The target is mouse RWD domain-containing protein 1 (RWD domain).

Target sequence: NELEALESIYPDSFTVLSESPPSFTITVTSEAGENDETVQTTLKFTYSEKYPDETPLYEIFSQENLEDNDVSDILKLLALQAEENLGMVMIFTLVTAVQEKLNEI

Starting nanobody, numbered sequentially rather than by an antibody scheme: EVKLVESGGGLVQPGGSLRLSCAASGGDSDVLRMGWYRQTPGKQRDLVADIYASGKTRYGDSVKGRFTISRDNTKNTVYLQMNSLKPEDTAVYYCARLDVKPKGRSVELERYWGQGTQVTVSS

The two are predicted to dock like this:
């Protein structure tokens, strides 16, 4: 199932918060730049009742080195990606999109 | 406040074509997608076509290859070109728009509908 896959993909950054409904966090850190600086966000996901035919609930659980505009951009990215992926399990896709966004900051 | 105004519906013979337009005004939220749904009496609204902010599109199975969604350069108007119309396409067609508004560390999604335009395909 998707949760088992996520735990395997993100063994150090995946944390379960609840089993009913399934709720968990995944921490995403940018690749280090030339100055060894990184940005980081912890994404919280909660499965909706009809997931993946409905989007999951998502939010920024915590962050480091991100400005308010960056947080807003990440949330809009999550919204767009989730809507485009309805019908398929999507957490890996969502986290990958955020990883790419963080690497561009 | 978002307002959606549909136009272009009407009566057409089988095999004919129609072009629907939906003009959006108002609102200050970011648009995730706009599109068209249709409804016959006694049934739920069914997806016809959506266009996402990214430009990606999707279609209901029964209209693929016959209908095309597009939008103008301002992204405030979407169009539905309906070709090879069949009696089964008879329905009220609703313009729909889904917006996102960031709220702190989460989002609020807002769904807007137009009043609908009737499309009737009949000999």
């Amino acid at each position: 199932n998707e949760l088992e896959a996520l735990e395997s993909i993100y063994p150090d950054s995946f944390t379960v918060l609840s089993e009913s409904p399934p709720s968990f966090t995944i921490t995403v850190t940018s690749e280090a730049g030339e100055n060894d600086e990184t940005v980081q966000t912890t994404l919280k996901f909660t499965y909706s009742e009809k997931y993946p035919d409905e989007t999951p609930l998502y939010e920024i659980f915590s962050q480091e080195n991100l400005e308010d505009n960056d947080v807003s951009d990440i949330l809009k990215l999550l919204a767009l990606q989730a809507e485009e992926n309805l019908g398929m399990v999507m957490i890996f896709t969502l986290v990958t999109a955020v990883q790419e966004k963080l690497n561009e900051i | 406040e978002v307002k959606l105004v549909e136009s272009g519906g009407g009566l057409v013979q089988p095999g004919g074509s129609l072009r629907l337009s939906c003009a959006a005004s108002g609102g200050d939220s970011d648009v995730l997608r706009m599109g068209w749904y249709r409804q016959t009496p006694g049934k739920q609204r069914d997806l016809v076509a959506d266009i996402y902010a990214s430009g990606k599109t999707r279609y209901g199975d029964s209209v693929k290859g016959r209908f095309t969604i597009s939008r103008d350069n301002t992204k405030n108007t979407v169009y539905l070109q309906m070709n090879s119309l069949k009696p089964e396409d008879t329905a009220v067609y609703y313009c729909a728009r889904l917006d996102v508004k960031p709220k702190g560390r989460s989002v609020e999604l807002e769904r807007y509908w137009g009043q609908g335009t009737q499309v009737t395909v009949s000999s």

All structures and changes in binding described here are computed predictions, not measurements.

## Variant 1: D30F/S106K

Binder D30, in CDR1, forms a salt bridge with target K76, while binder S106, in CDR3, only grazes target Y58, E59 and L75. For binding to the target, D30F/S106K is predicted to be detrimental, and the starting design remains the running best. F30 still lies against K76 but cannot pair with its charge, and K106 rests on E59. The lost salt bridge is a plausible cause, although the swaps are not tested separately.

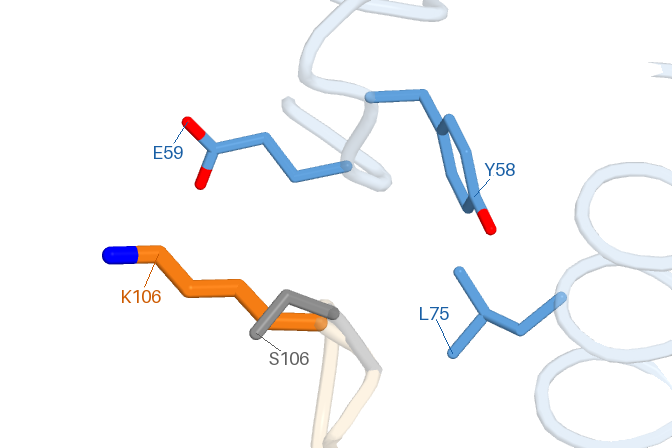
S106K beside target Y58, E59 and L75, with the old side chain in gray, the new one in orange and target residues in blue. The close-ups each come from a single predicted structure, whose polar contacts are dashed; the discussion ignores those that don't recur across predictions.

## Variant 2: L109R

Binder L109, in CDR3, makes only marginal contact with target E83. With L109R in place, predicted binding is about the same as for the running best, and the swap is not kept. The arginine hydrogen-bonds to target T55 and Y58, while binder R105 loses its bond to the backbone of target F61. These changes may offset one another.

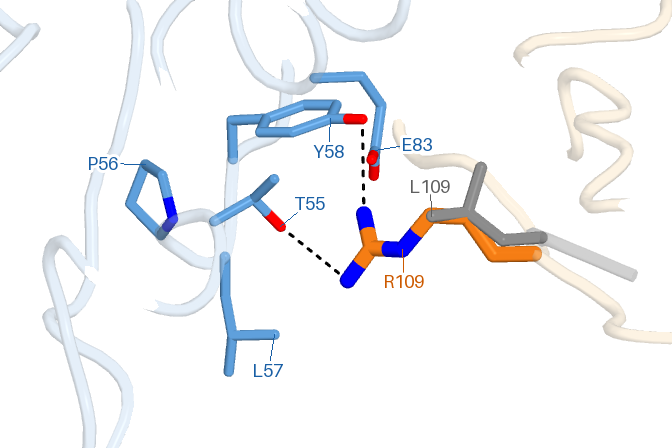
L109R with target T55, P56, L57, Y58 and E83.

## Variant 3: L32M

Binder L32, in CDR1, sits against A79 and L80 on a target helix. With L32M introduced, the predicted affinity falls sharply, and leucine stays. The binder can no longer be placed reliably, so no contacts explain the loss. Methionine is also hydrophobic but is unbranched and more flexible, suggesting that shape matters at this patch.

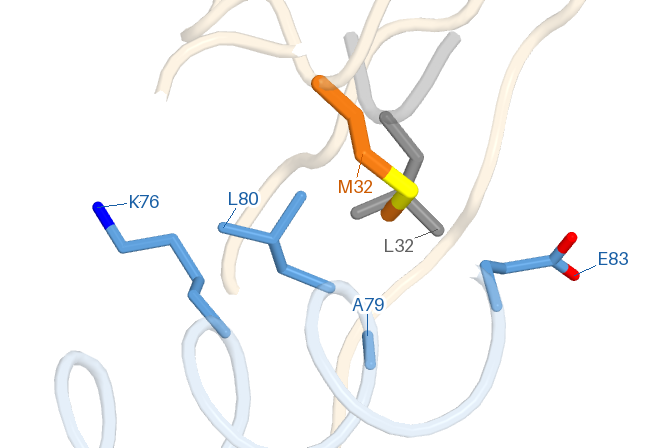
L32M with target K76, A79, L80 and E83.

## Variant 4: V107L

Binder V107, in CDR3, nestles against target Y58 and L75, where a strand meets a helix. Bearing V107L, the binder is predicted to bind far less strongly, and the swap is dropped. No dependable binding arrangement emerges. Leucine adds just one carbon and moves the branch point outward, so the site may have little room beyond that filled by valine.

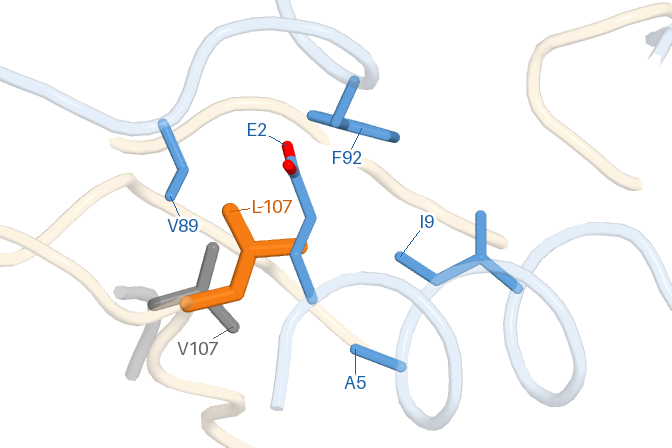
V107L, with the earlier binder superposed on the variant's pose and target E2, A5, I9, V89 and F92 drawn.

## Variant 5: Y52F

Binder Y52, in CDR2, lies across target L80, E83 and E84 and hydrogen-bonds to the E83 backbone. For predicted binding, Y52F is slightly beneficial, and it becomes the running best. The phenylalanine keeps contact with E83 and E84 but gives up the hydrogen bond and the L80 contact, so the contacts do not explain the gain. Possibly the hydroxyl's bond does not repay the cost of removing it from water.

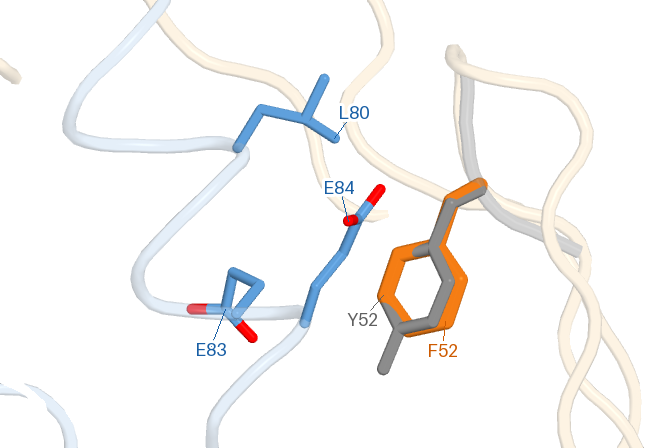
Y52F with target L80, E83 and E84.

## Variant 6: F52Y/P102V/S106R

Binder F52 rests on target E83 and E84. In CDR3, P102 contacts target S72 and K76, and S106 skims target Y58, E59 and L75. With F52Y/P102V/S106R in place, modelled binding is weaker than for the running best, which stands.

Y52 regains its hydrogen bond, V102 additionally reaches L75, and R106 hardly engages the target. Binder R105 gains a bond to target Q63 but loses its backbone pairing with target I60, and binder L98 leaves E83. A disturbed CDR3 backbone may add to the small cost of restoring tyrosine.

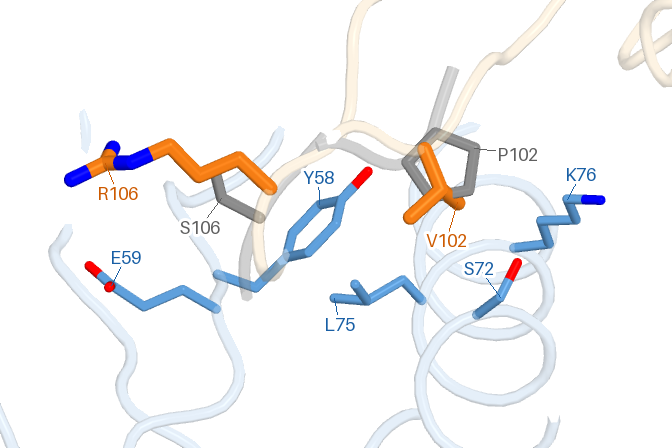
P102V and S106R with target Y58, E59, S72, L75 and K76.

## Variant 7: S54N/R105Y

Binder S54, in CDR2, hydrogen-bonds to target E84. Binder R105 lies against target I60, pairs with its backbone and also bonds to the backbone of target F61. With S54N/R105Y introduced, the computed affinity holds steady, and neither swap is kept.

N54 preserves the E84 bond. Y105 keeps the I60 interactions, reaches target V71 and bonds to target Q63 instead of F61. Binder F52 and L98 lose contact with target E84 and E83, respectively, which may cancel the gains.

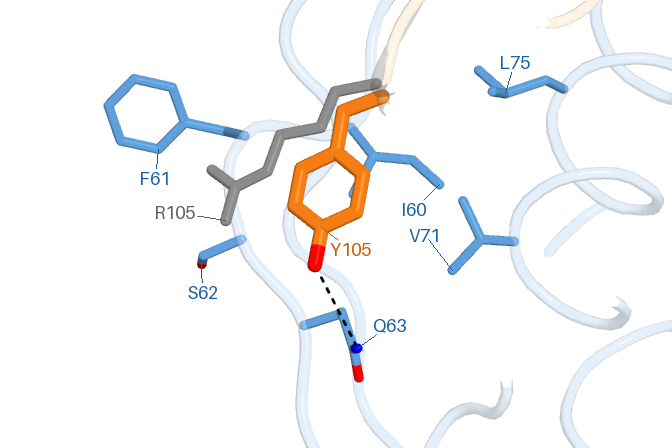
R105Y with target I60, F61, Q63 and V71.

## Variant 8: S106T

Binder S106 lies at the fringe of target Y58, E59 and L75. Bearing S106T, the binder is expected to bind with essentially unchanged strength, so serine stays. T106 hydrogen-bonds to the Y58 backbone, and binder R105 adds bonds to target I60 and Q63. Such bonds probably replace similar ones to water, for little net benefit.

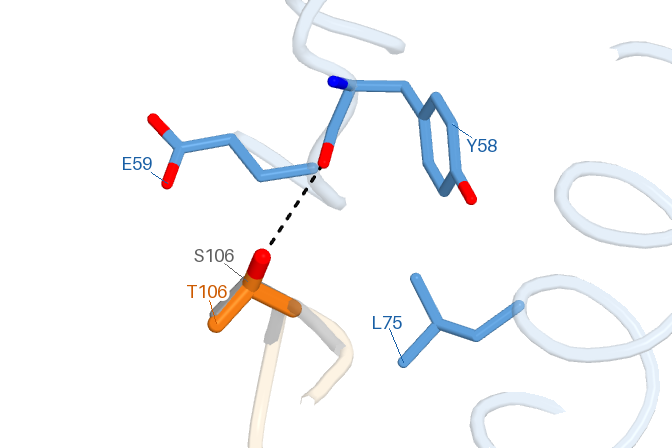
S106T with target Y58, E59 and L75.

## Variant 9: R105Y/V107M

Binder R105 engages target I60 and F61, and binder V107 fits against target Y58 and L75. For binding to the target, R105Y/V107M is predicted to be strongly detrimental and is discarded. The modelled complex is too uncertain to yield contacts. Because Y105 is tolerated in variant 7 and leucine at 107 is not tolerated in variant 4, the longer methionine is the likelier cause.

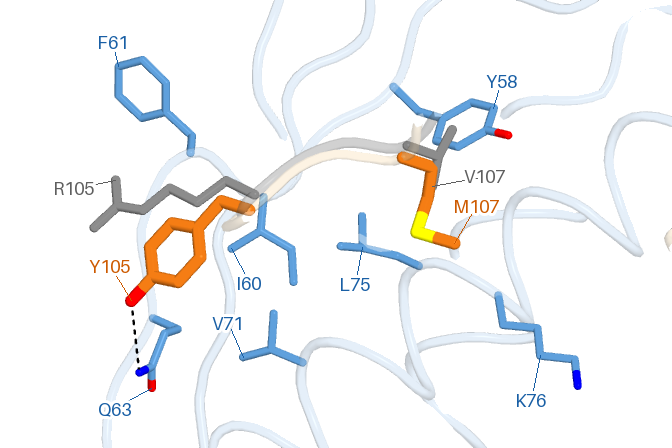
R105Y and V107M with target Y58, I60, Q63, V71 and L75.

## Variant 10: P102S/R105M

Binder P102 sits on target S72 and K76, while binder R105 contacts target I60 and F61. With P102S/R105M in place, predicted binding is weaker than for the running best, and the pair is set aside. S102 hydrogen-bonds to S72 but no longer meets K76. M105 retains the I60 interactions without the F61 bond. The loss may reflect less nonpolar surface at 102, though methionine could also contribute.

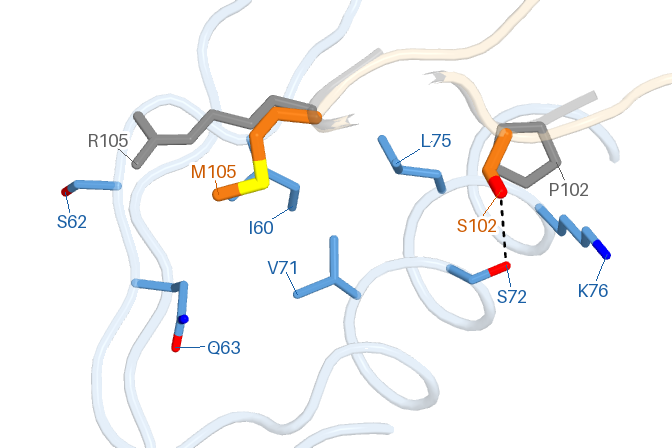
P102S and R105M with target I60, V71, S72, L75 and K76.

## Variant 11: P102V/R105L

The same binder residues are swapped: P102, against target S72 and K76, and R105, against target I60 and F61. With P102V/R105L introduced, the predicted affinity rises, and both swaps join Y52F in the running best.

V102 spans target S72, L75 and K76, while L105 keeps both the packing and the backbone bond with I60. Branched aliphatic side chains appear to suit the nonpolar surface around I60 and L75, and the backbone bond does not require arginine. This variant alone cannot divide the credit.

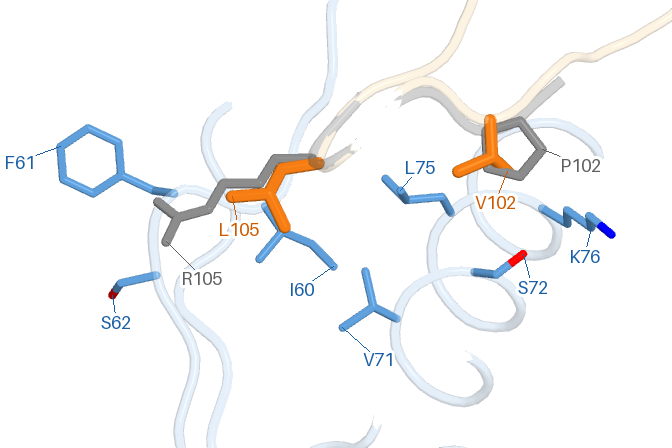
P102V and R105L with target I60, V71, S72, L75 and K76.

## Variant 12: L32Y/K56Y/L109F

Binder L32 contacts target A79 and L80, K56 in CDR2 leans on target E84, and L109 in CDR3 brushes target Y58 and E83. Bearing L32Y/K56Y/L109F, the binder is predicted to bind much less strongly, and none of the swaps is retained. Its position on the target becomes uncertain. Crowding at 32 would fit that position's sensitivity to methionine, but any of the aromatic rings could be responsible.

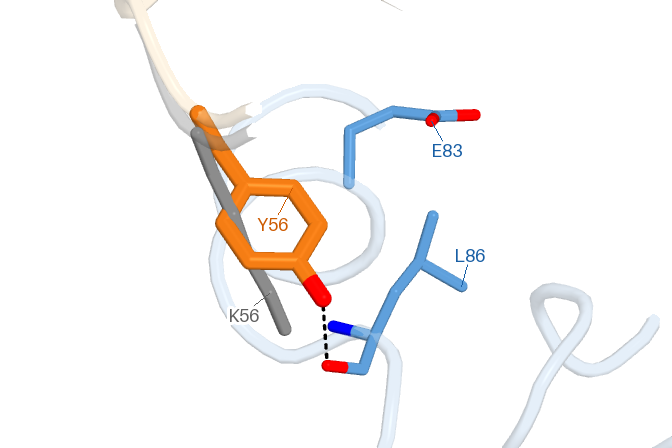
K56Y, with the earlier binder superposed on the variant's pose and target E83 and L86 drawn.

## Variant 13: L105Y

Binder L105 lies against target I60 and pairs with its backbone. For predicted binding, L105Y is neutral, and leucine is retained. Tyrosine preserves both interactions and adds contact with target V71 and a hydrogen bond to target Q63. The position evidently has room for a ring, but the extra reach seems to offer no advantage over leucine.

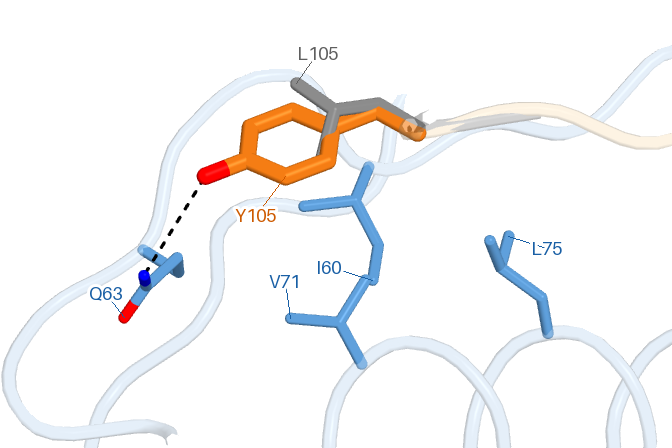
L105Y with target I60, Q63, V71 and L75.

## Variant 14: V102P/L105Y

Binder V102 covers target S72, L75 and K76, and binder L105 adjoins target I60. With V102P/L105Y in place, computed binding is weaker than for the running best, which is unchanged. Y105 makes the same contacts as in variant 13, whereas P102 fails to reach L75. Since these two variants differ only at 102, the comparison favors valine over proline, probably through its hydrophobic contact with L75.

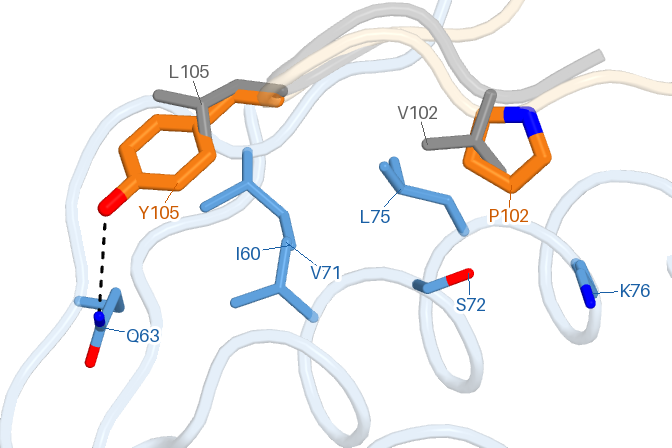
V102P and L105Y with target I60, Q63, V71, S72, L75 and K76.

## Variant 15: F52Y/R58N/L105T

Binder F52 contacts target E83 and E84, binder R58 in CDR2 just reaches target L86, and binder L105 rests on target I60. With F52Y/R58N/L105T introduced, the modelled affinity falls, and the variant is dropped.

Y52 again bonds to the E83 backbone, N58 makes no lasting contact, and T105 keeps the I60 interactions. These contacts offer no clear explanation. Tyrosine at 52 is already slightly disfavored, and the smaller, more polar threonine may cover I60 less well.

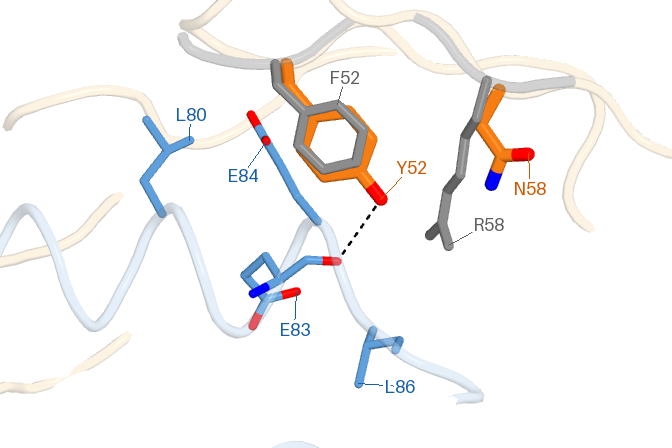
F52Y and R58N with target L80, E83, E84 and L86.

## Variant 16: K56Y/V100L

Binder K56 lies along target E84, and V100 in CDR3 sits on target A79. Bearing K56Y/V100L, the binder is expected to bind far less strongly, and both swaps are rejected. No well-defined complex is obtained. Leucine may be too long for a close approach to the helix at A79, but K56Y also appears in variant 12, so the cause remains unresolved.

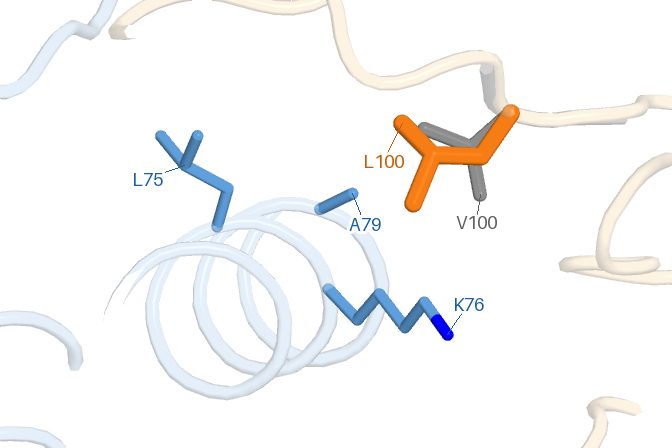
V100L with target L75, K76 and A79.

## Variant 17: G104L/L105I/V107Y

In the binder's CDR3, G104 grazes target V71 and L75, L105 pairs with target I60, and V107 meets target Y58 and L75. For binding to the target, G104L/L105I/V107Y is predicted to be highly detrimental, and the running best stands. The binder's placement is unreliable. This agrees with the other enlargements of V107, although replacing glycine or adding β-branching at 105 could also distort the loop.

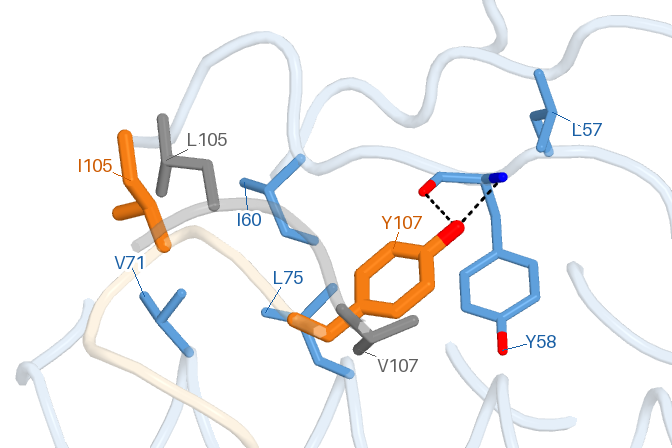
L105I and V107Y with target L57, Y58, I60, V71 and L75.

## Variant 18: L32I/R58N/E110T

Binder L32 rests on target A79 and L80, binder R58 lightly contacts target L86, and E110 in CDR3 has no consistent partner on the target. With L32I/R58N/E110T in place, predicted binding is stronger than for the running best, and all three swaps are kept.

I32 retains A79 and L80 and also meets target E83, while N58 and T110 form no persistent contacts. A better fit of isoleucine against the helix is the most direct interpretation. However, L32I is not tested alone, and removing the two charged side chains could act indirectly.

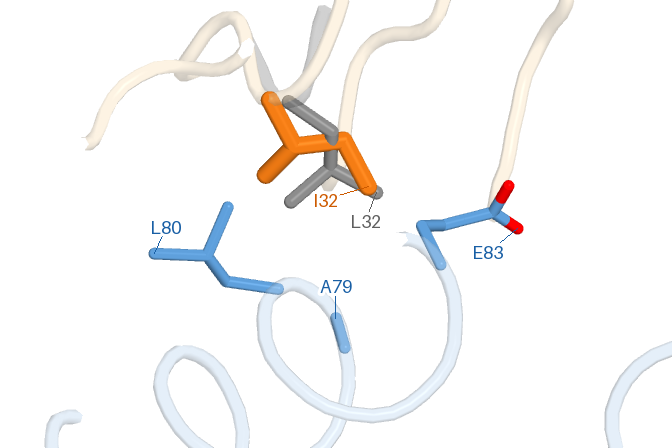
L32I with target A79, L80 and E83.

## Final design

The overall best design is variant 18, which carries L32I/Y52F/R58N/P102V/R105L/E110T. It is predicted to bind far better than the starting nanobody, and its interface is modelled with confidence.

Final sequence: EVKLVESGGGLVQPGGSLRLSCAASGGDSDVIRMGWYRQTPGKQRDLVADIFASGKTNYGDSVKGRFTISRDNTKNTVYLQMNSLKPEDTAVYYCARLDVKVKGLSVELTRYWGQGTQVTVSS

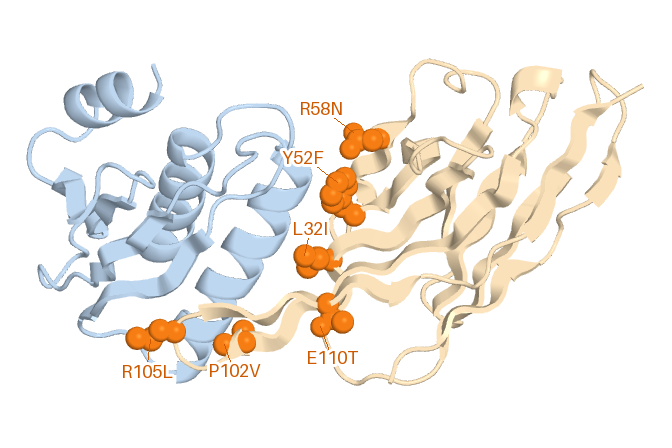
The whole final complex, with the target in pale blue, the binder in pale orange and side chains that differ from the start as orange spheres.

## What the target favors

The predictions favor closely fitted nonpolar side chains along the target's helical face and neighboring strand. In the binder's CDR3, this means valine at 100 against target A79, at 102 across target S72, L75 and K76, and at 107 against target Y58 and L75. Binder position 105 pairs with the backbone of target I60 and covers its side chain, with leucine and tyrosine serving about equally.

Farther along the helix, the favored binder places isoleucine at 32 against target A79, L80 and E83. Phenylalanine at 52, slightly preferred to tyrosine, covers target L80, E83 and E84 in the final model, supported by binder A53 and L98. Salt bridges from binder D30 to target K76 and from binder R33 to target E83 persist, as do the contacts of binder S54 and K56 with target E84, although their individual contributions are not isolated.

The predictions argue most strongly against methionine at binder position 32 and against enlarging V107. Tyrosine at 32 or 56, leucine at 100 or 104, serine at 102, a positive charge at 106 and loss of D30 also warrant caution, though each is seen only in combination. Extra hydrogen bonds from positions 105, 106 and 109 bring no evident gain in predicted binding, so side-chain shape appears to be the better guide on this surface.